# Pairing a minibinder with a strand of a UPF0102 protein

The target was the UPF0102 protein I6B53_06580 from Actinomycetaceae, or possibly one domain of it.

Target sequence: MQLSHRKALGRAGEEHAVALLKSAGYEVVQRNWRDGRRGELDIIAETPETTVVVEVRTRIGDLHGTPLESVDERKMRRLRGLAAAWAREHACKTHLRIDVMALTVPSTSRQEAVRQCEAGTVDLDSLGVHLQWIEALQ

Starting minibinder, 65 residues: MKKLVKRMSFTVKESDSEAEKEIYKQYEEFAKETNSSLEDLEISVRLDKEKGIKKYDVKMTLIPN

Predicted structure:
């Protein structure tokens, strides 16, 4: 799959995640926040009591894998460091939580997913996307 | 007591009979991977007869050991 298709799929995944967070009662306050060259946070959302940093992963593939196999200790350290930096910069007073949202498009939908990426109109629900959302991965 | 939560959402054909077995399997696998005890499993199913599909919403709650 071409780089441009991976980027389109990733953007669709982030939009899907934003919609999921909103329907779960969160307000999305930041997207794609970059801490210099150290990295980027995908989504920051909040309730009155909690601030959540959400790492979004979107792929086409086998539905039997677990998202924990793809989030190793080095990545977790990076996410915690970035979240702490964001919290300091924004004077965050609420409890901070790190979540992972893994969005998997079944391999049987690969051709249609590529077609939608090329058309610039990716609808993950139409592709039969599976969600795995792990709260408080710390 | 600290809890670990995993949510899942997916659709299958209305005629599917394997989804709940797979949900329980993944619940047990996640408990092993996170060294956790099983606490609660909530399964919600919504039928869309027009499209011939059903949507599962699952909430898995565990307690780290």
């Amino acid at each position: 799959m071409q780089l441009s298709h991976r980027k389109a799929l990733g953007r669709a995944g982030e939009e899907h995640a934003v919609a999921l967070l909103k329907s779960a009662g969160y307000e999305v306050v930041q997207r794609n926040w970059r801490d210099g060259r150290r990295g980027e946070l995908d989504i920051i959302a909040e309730t009155p009591e909690t601030t959540v940093v959400v790492e979004v992963r979107t792929r086409i593939g086998d539905l039997h894998g677990t998202p924990l196999e793809s989030v190793d200790e080095r990545k977790m350290r990076r996410l915690r460091g970035l979240a702490a930096a964001w919290a300091r910069e924004h004077a965050c007073k609420t409890h901070l939580r790190i979540d992972v949202m893994a969005l998997t498009v079944p391999s049987t939908s690969r051709q249609e997913a590529v077609r939608q990426c090329e058309a610039g109109t990716v609808d993950l629900d139409s592709l039969g996307v599976h969600l795995q959302w792990i709260e408080a991965l710390q | 007591m600290k809890k670990l939560v995993k949510r899942m959402s997916f659709t299958v054909k209305e005629s599917d009979s394997e989804a709940e077995k797979e949900i329980y399997k993944q619940y047990e696998e996640f408990a092993k991977e996170t060294n956790s005890s099983l606490e609660d499993l909530e399964i919600s199913v919504r039928l869309d007869k027009e499209k011939g599909i059903k949507k599962y919403d699952v909430k898995m709650t565990l307690i780290p050991n």

The site centred on a target strand running from H130 to I134, with E135 at its end and a nearby loop leading into a helix at P67 to E69. The binder's first strand lay alongside it, with backbone hydrogen bonds from V5, R7 and S9 to target E135, W133 and L131, respectively. Binder K6, F10 and F30 added side-chain packing.

No design here was made or assayed, and all structures and outcomes are computed. Each trial mutated the best design so far, called the reference, which at first was the starting minibinder.

## Trial 1: R7G and E33T

With R7G and E33T, predicted affinity fell sharply. Binder R7 had paired with and packed against target W133 while forming a salt bridge to E135. E33, in the binder's first helix, had sat near the like-charged target E69. The variant could not be placed reliably. Glycine removes the side chain and makes a strand more flexible, a plausible cause, though the mutations were not tested apart.

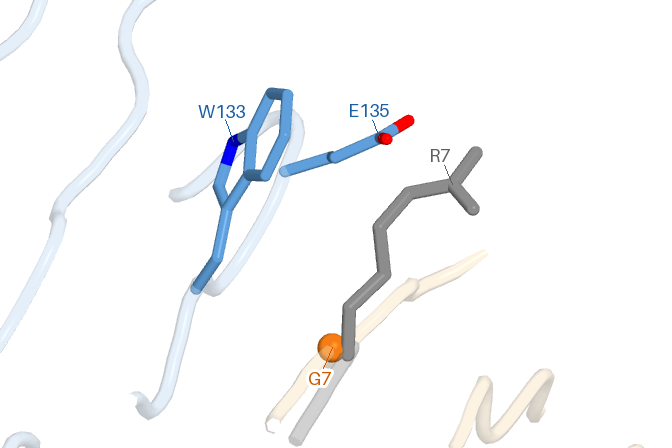
R7G near target W133 and E135, with the variant overlaid on the earlier pose, the old side chain in gray, the new in orange and target residues in blue. These views use one predicted model apiece and draw its polar contacts as dashes; a bond that most other predictions lack is treated as absent in the text.

## Trial 2: M8Y

The M8Y variant was predicted to bind far worse. Binder M8, in the pairing strand, had only grazed target L131 and Q132, and with tyrosine there the model found no dependable arrangement. A rigid ring may have been hard to accommodate in this version of the interface.

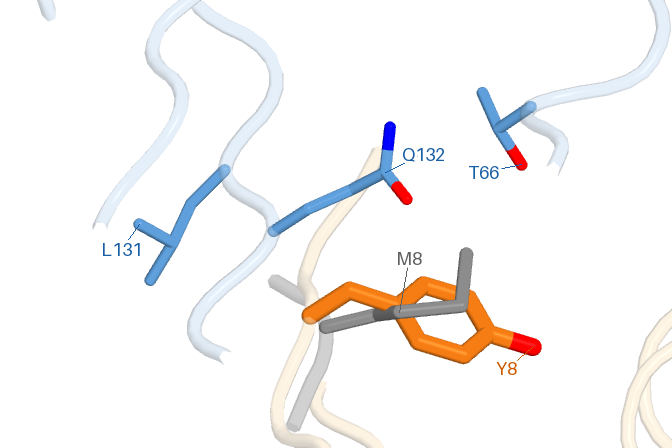
M8Y with target T66, L131 and Q132.

## Trial 3: R7K and F10L

Combining R7K with F10L sent computed binding steeply down. Lysine kept the charge of binder R7 but lacked its flat guanidinium group, which suits both a tryptophan and a glutamate such as target W133 and E135. Leucine replaced the ring that had rested on target H130. The binder's position became uncertain, and either change could have been responsible.

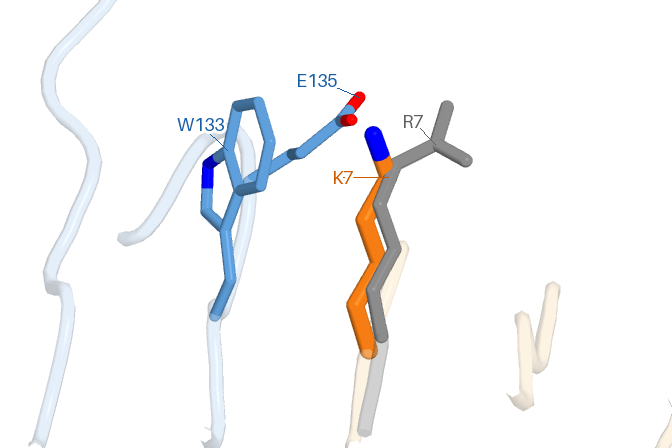
R7K near target W133 and E135, with the variant superposed on the earlier pose.

## Trial 4: E33Y and T34L

The pair E33Y and T34L scored below the reference. These helix mutations removed the binder's negative charge near target E69 and enlarged T34, which had made no lasting target contact. No trustworthy pose emerged, so any relief of repulsion was apparently outweighed, perhaps by the added bulk.

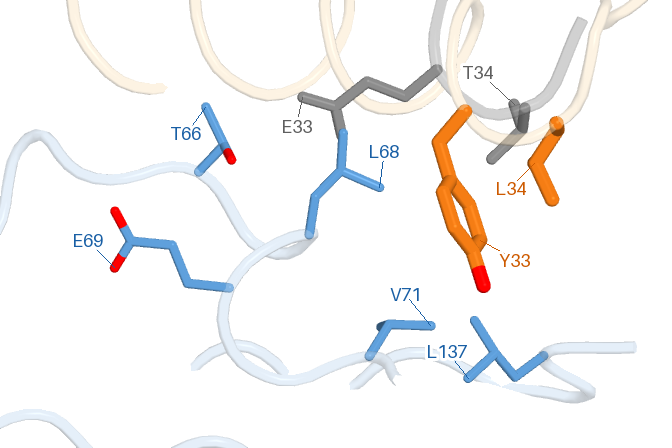
E33Y and T34L with target T66, L68, E69, V71 and L137.

## Trial 5: R46K

R46K was predicted to bind better and became the reference. Neither arginine nor lysine at this position in the binder's second strand held a steady contact with the target. The binder shifted on the site, but direct contacts did not explain the gain.

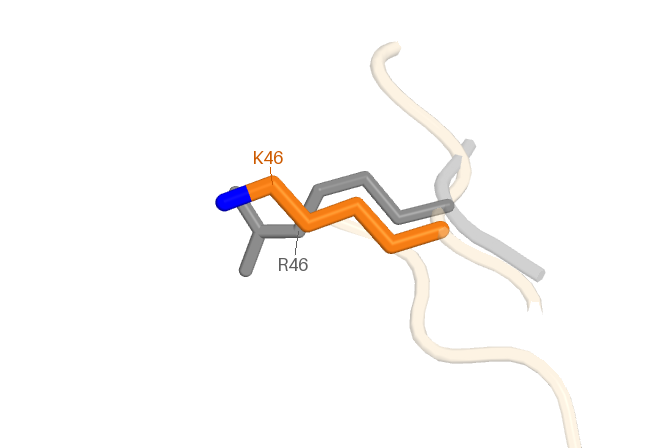
R46K, with no target residue near enough to be drawn.

## Trial 6: V5I and S9F

Predicted affinity rose with V5I and S9F, and both were carried forward. Binder I5 kept valine's backbone bond and packing with target E135. F9 kept serine's backbone bond and packing with target L131 and also reached L20, in a target helix, as the pose shifted again. Covering these leucines with a nonpolar ring was a likely benefit, although its share could not be separated from that of V5I.

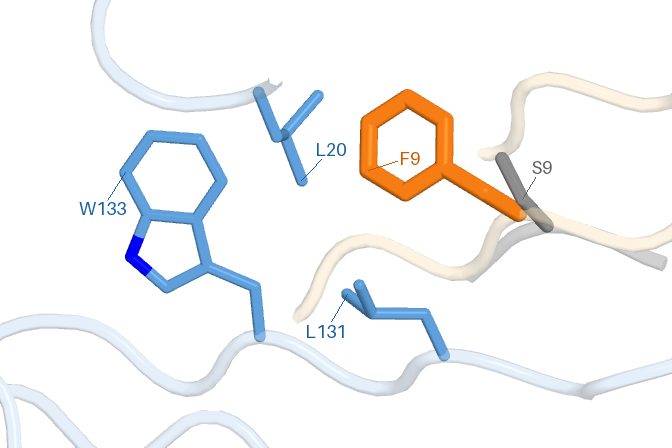
S9F with target L20, L131 and W133.

## Trial 7: I5M and F30L

Together, I5M and F30L ranked far worse. Binder I5 had paired with target E135, and F30 had packed from the helix onto target I134. The new complex was too uncertain to read. Methionine lacks the beta-branching that favors a strand, and leucine offers less surface than phenylalanine, so both were possible causes.

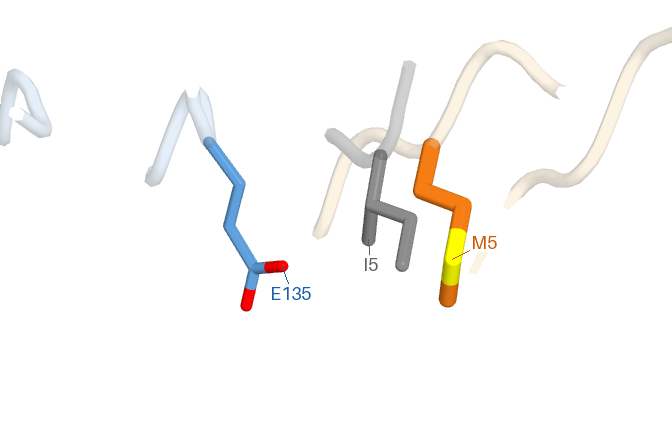
I5M beside target E135.

## Trial 8: I5M and F10I

When I5M was paired with F10I, computed binding dropped a long way. Both ends of the binder's pairing segment changed, I5 at target E135 and F10 at target H130, and no convincing pose remained. I5M was shared with trial 7 and loss of the F10 ring with trial 3, which cast suspicion on both without isolating either.

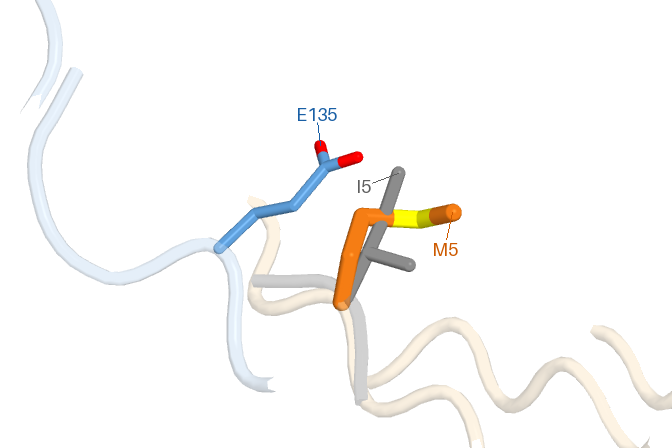
I5M shown against target E135.

## Trial 9: E33P

E33P lowered the predicted affinity. In the reference, binder E33 now hydrogen-bonded to target T66, whereas proline made no stable contact. Binder K25 and E29 picked up contacts with target H64, but these did not compensate. Proline may also have distorted the helix, since it has no backbone NH to donate.

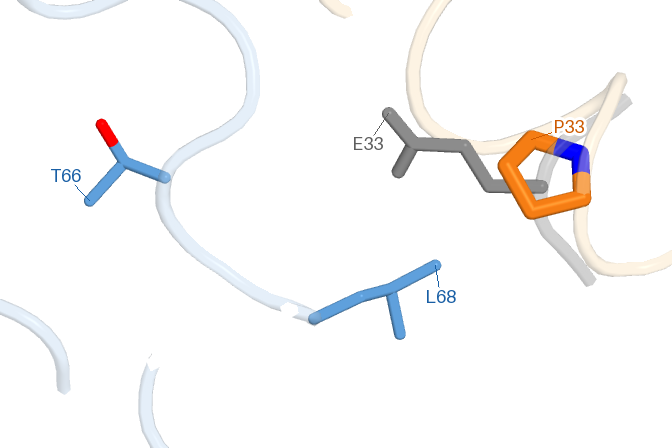
E33P with target T66 and L68.

## Trial 10: I5Y

On its own, I5Y scored far below the reference. Binder Y5 made the same backbone bond and packing with target E135 as isoleucine had, so the contacts left the loss unexplained. One inference was that this position suited a compact, branched side chain better than a long ring.

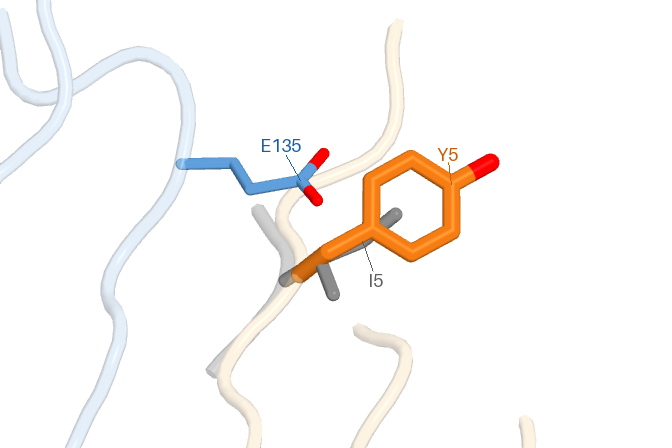
I5Y beside target E135.

## Trial 11: Q26T

The helix mutation Q26T was predicted to bind worse. Binder Q26 had brushed target L63 and Q132, and threonine made similarly faint contact with these and H64. Elsewhere, binder K25 and E29 engaged target H64, while E33 lost its bond to T66. The same exchange had occurred in trial 9, suggesting that the helix had settled less favorably against the loop.

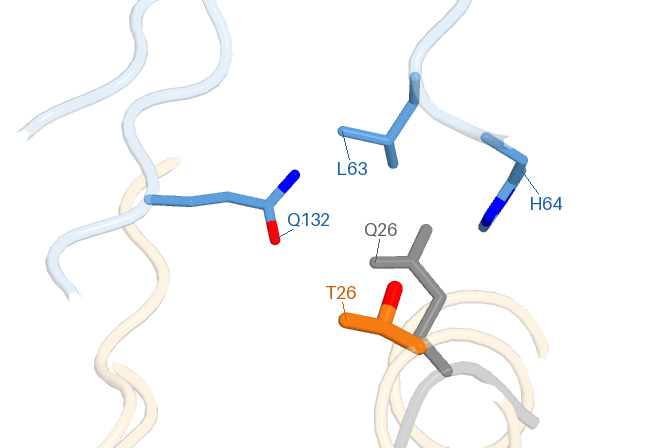
Q26T with target L63, H64 and Q132.

## Trial 12: E22D

E22D left computed binding about level, and the reference was retained. Shortening this binder helix residue removed its hydrogen bond to target H64, and the bond from binder E33 to target T66 also disappeared. Neither seemed essential, so losing the T66 bond probably did not fully account for trials 9 and 11.

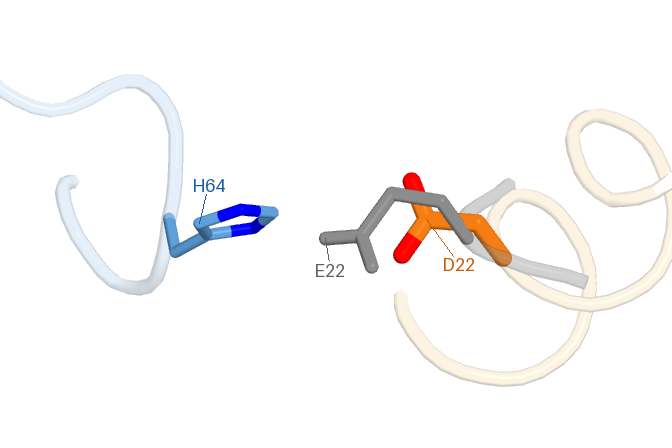
E22D near target H64.

## Trial 13: K6F

With K6F, predicted affinity rose, giving a new reference. Binder K6 had hydrogen-bonded to target Q132 and packed on Q132 and I134. Phenylalanine gave up the bond, kept the packing and extended it to target P67. Nonpolar contact with isoleucine and proline appeared to be worth more here than lysine's polar tip.

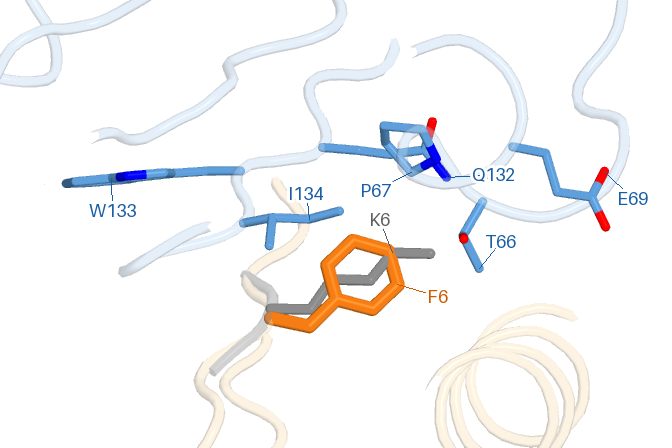
K6F with target T66, P67, E69, Q132, W133 and I134.

## Trial 14: F9S and Q26R

The variant carrying F9S and Q26R was predicted to bind much worse. Binder F9 had by now been packing on target L20, L131 and W133, whereas serine kept only the backbone bond and packing at L131. Binder Q26 had been bonding to target Q132 and the G65 backbone. Arginine kept the G65 bond and added a backbone bond and packing at L63, but lost Q132. Uncovering the hydrophobic patch fitted the result of trial 6, though Q26R may have contributed.

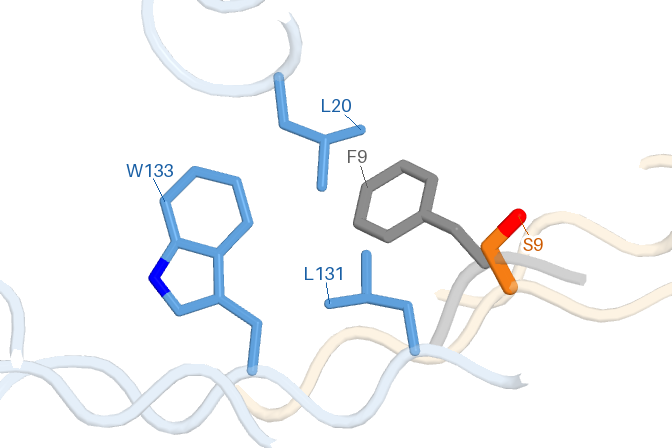
F9S with target L20, L131 and W133.

## Trial 15: F6M and M8Y

F6M with M8Y scored above the reference and replaced it. Binder M6 still packed on target Q132 and I134 but no longer on P67. Where M8 had only skimmed the target strand, Y8 packed on L63, H130 and Q132 and hydrogen-bonded to H130. Binder Q26 also gained packing on target L63.

M8Y alone had ranked far worse in trial 2, so its effect apparently depended on context. The intervening pose shifts or the flexible methionine at position 6 may have made room for the ring.

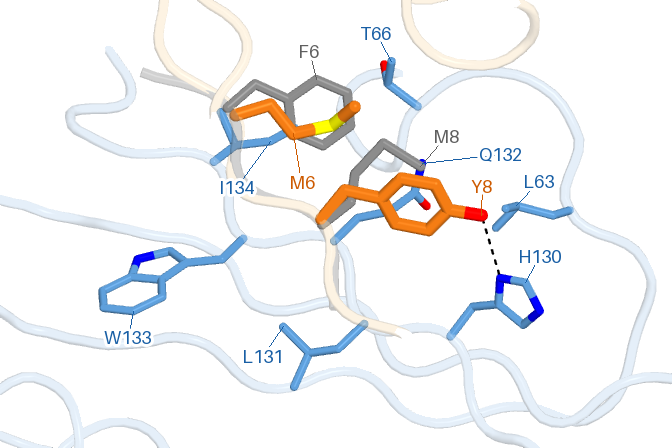
F6M and M8Y with target L63, T66, H130, L131, Q132, W133 and I134.

## Trial 16: E29L

Predicted affinity was essentially unchanged by E29L, which was not kept. Binder E29 had hydrogen-bonded from the helix to the backbone of target G65, while leucine made only glancing contact with H64 and T66. The bond seemed dispensable, and the nonpolar replacement found little to pack against.

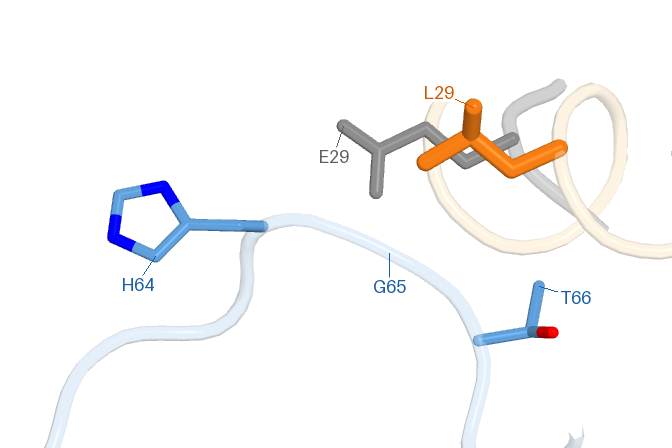
E29L with target H64, G65 and T66.

## Trial 17: E29T and M60I

Computed binding went up with E29T and M60I, and both were kept. Binder T29 packed on target G65 in place of glutamate's hydrogen bond. A short side chain could plausibly nestle against a glycine more closely than leucine had. Position 60, in the binder's third strand, had no steady target contact before or after. Isoleucine might have steadied that strand, so the gain could not be assigned to either mutation.

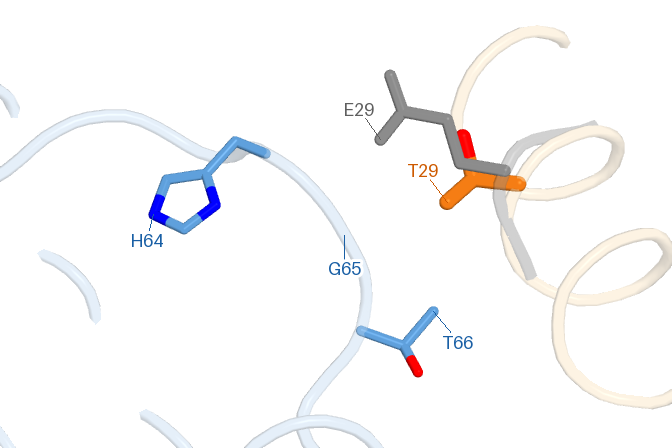
E29T with target H64, G65 and T66.

## The final design

The design from trial 17 was the overall best, predicted to bind far better than the start and with a confidently modelled interface. It carried V5I, K6M, M8Y, S9F, E29T, R46K and M60I.

Final sequence: MKKLIMRYFFTVKESDSEAEKEIYKQYETFAKETNSSLEDLEISVKLDKEKGIKKYDVKITLIPN

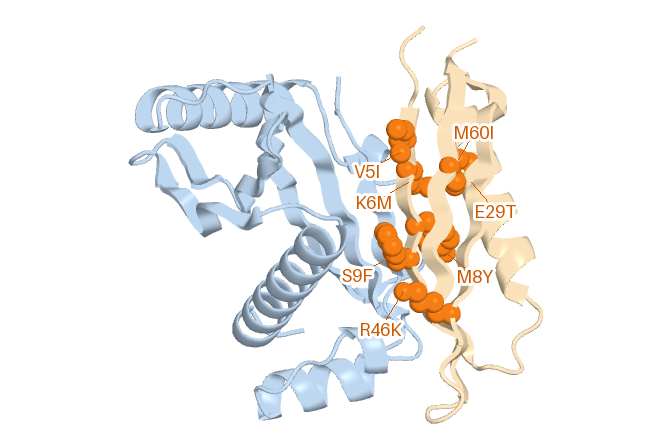
The whole final complex, with the target in pale blue, the binder in pale orange and side chains that differ from the start as orange spheres.

## What this target wants from a binder

The predictions favored a binder strand paired through positions 5, 7 and 9 with target E135, W133 and L131. The preferred side chains were a compact, branched one at 5, arginine at 7 against W133, and phenylalanine at 9 over L20 and L131. Between them, position 6 favored a nonpolar residue on Q132 and I134. Tyrosine at 8 fitted against L63, H130 and Q132, but only in the later background, and F10 completed the segment on H130.

The binder helix supplied the remaining contacts, with Q26 bonding to target Q132, a small T29 against G65, F30 on T66 and L68, and E33 bonding to T66 despite the nearby E69.

The clearest mutations to avoid, each predicted to weaken binding on its own, were tyrosine at 5, threonine at 26 and proline at 33. Variants that replaced R7, F9, F10 or F30, or put methionine at 5, also ranked far worse, though always with a second mutation present. Overall, the predictions favored preserving the strand pairing and covering the nonpolar surface beside it, while several individual side-chain hydrogen bonds appeared expendable.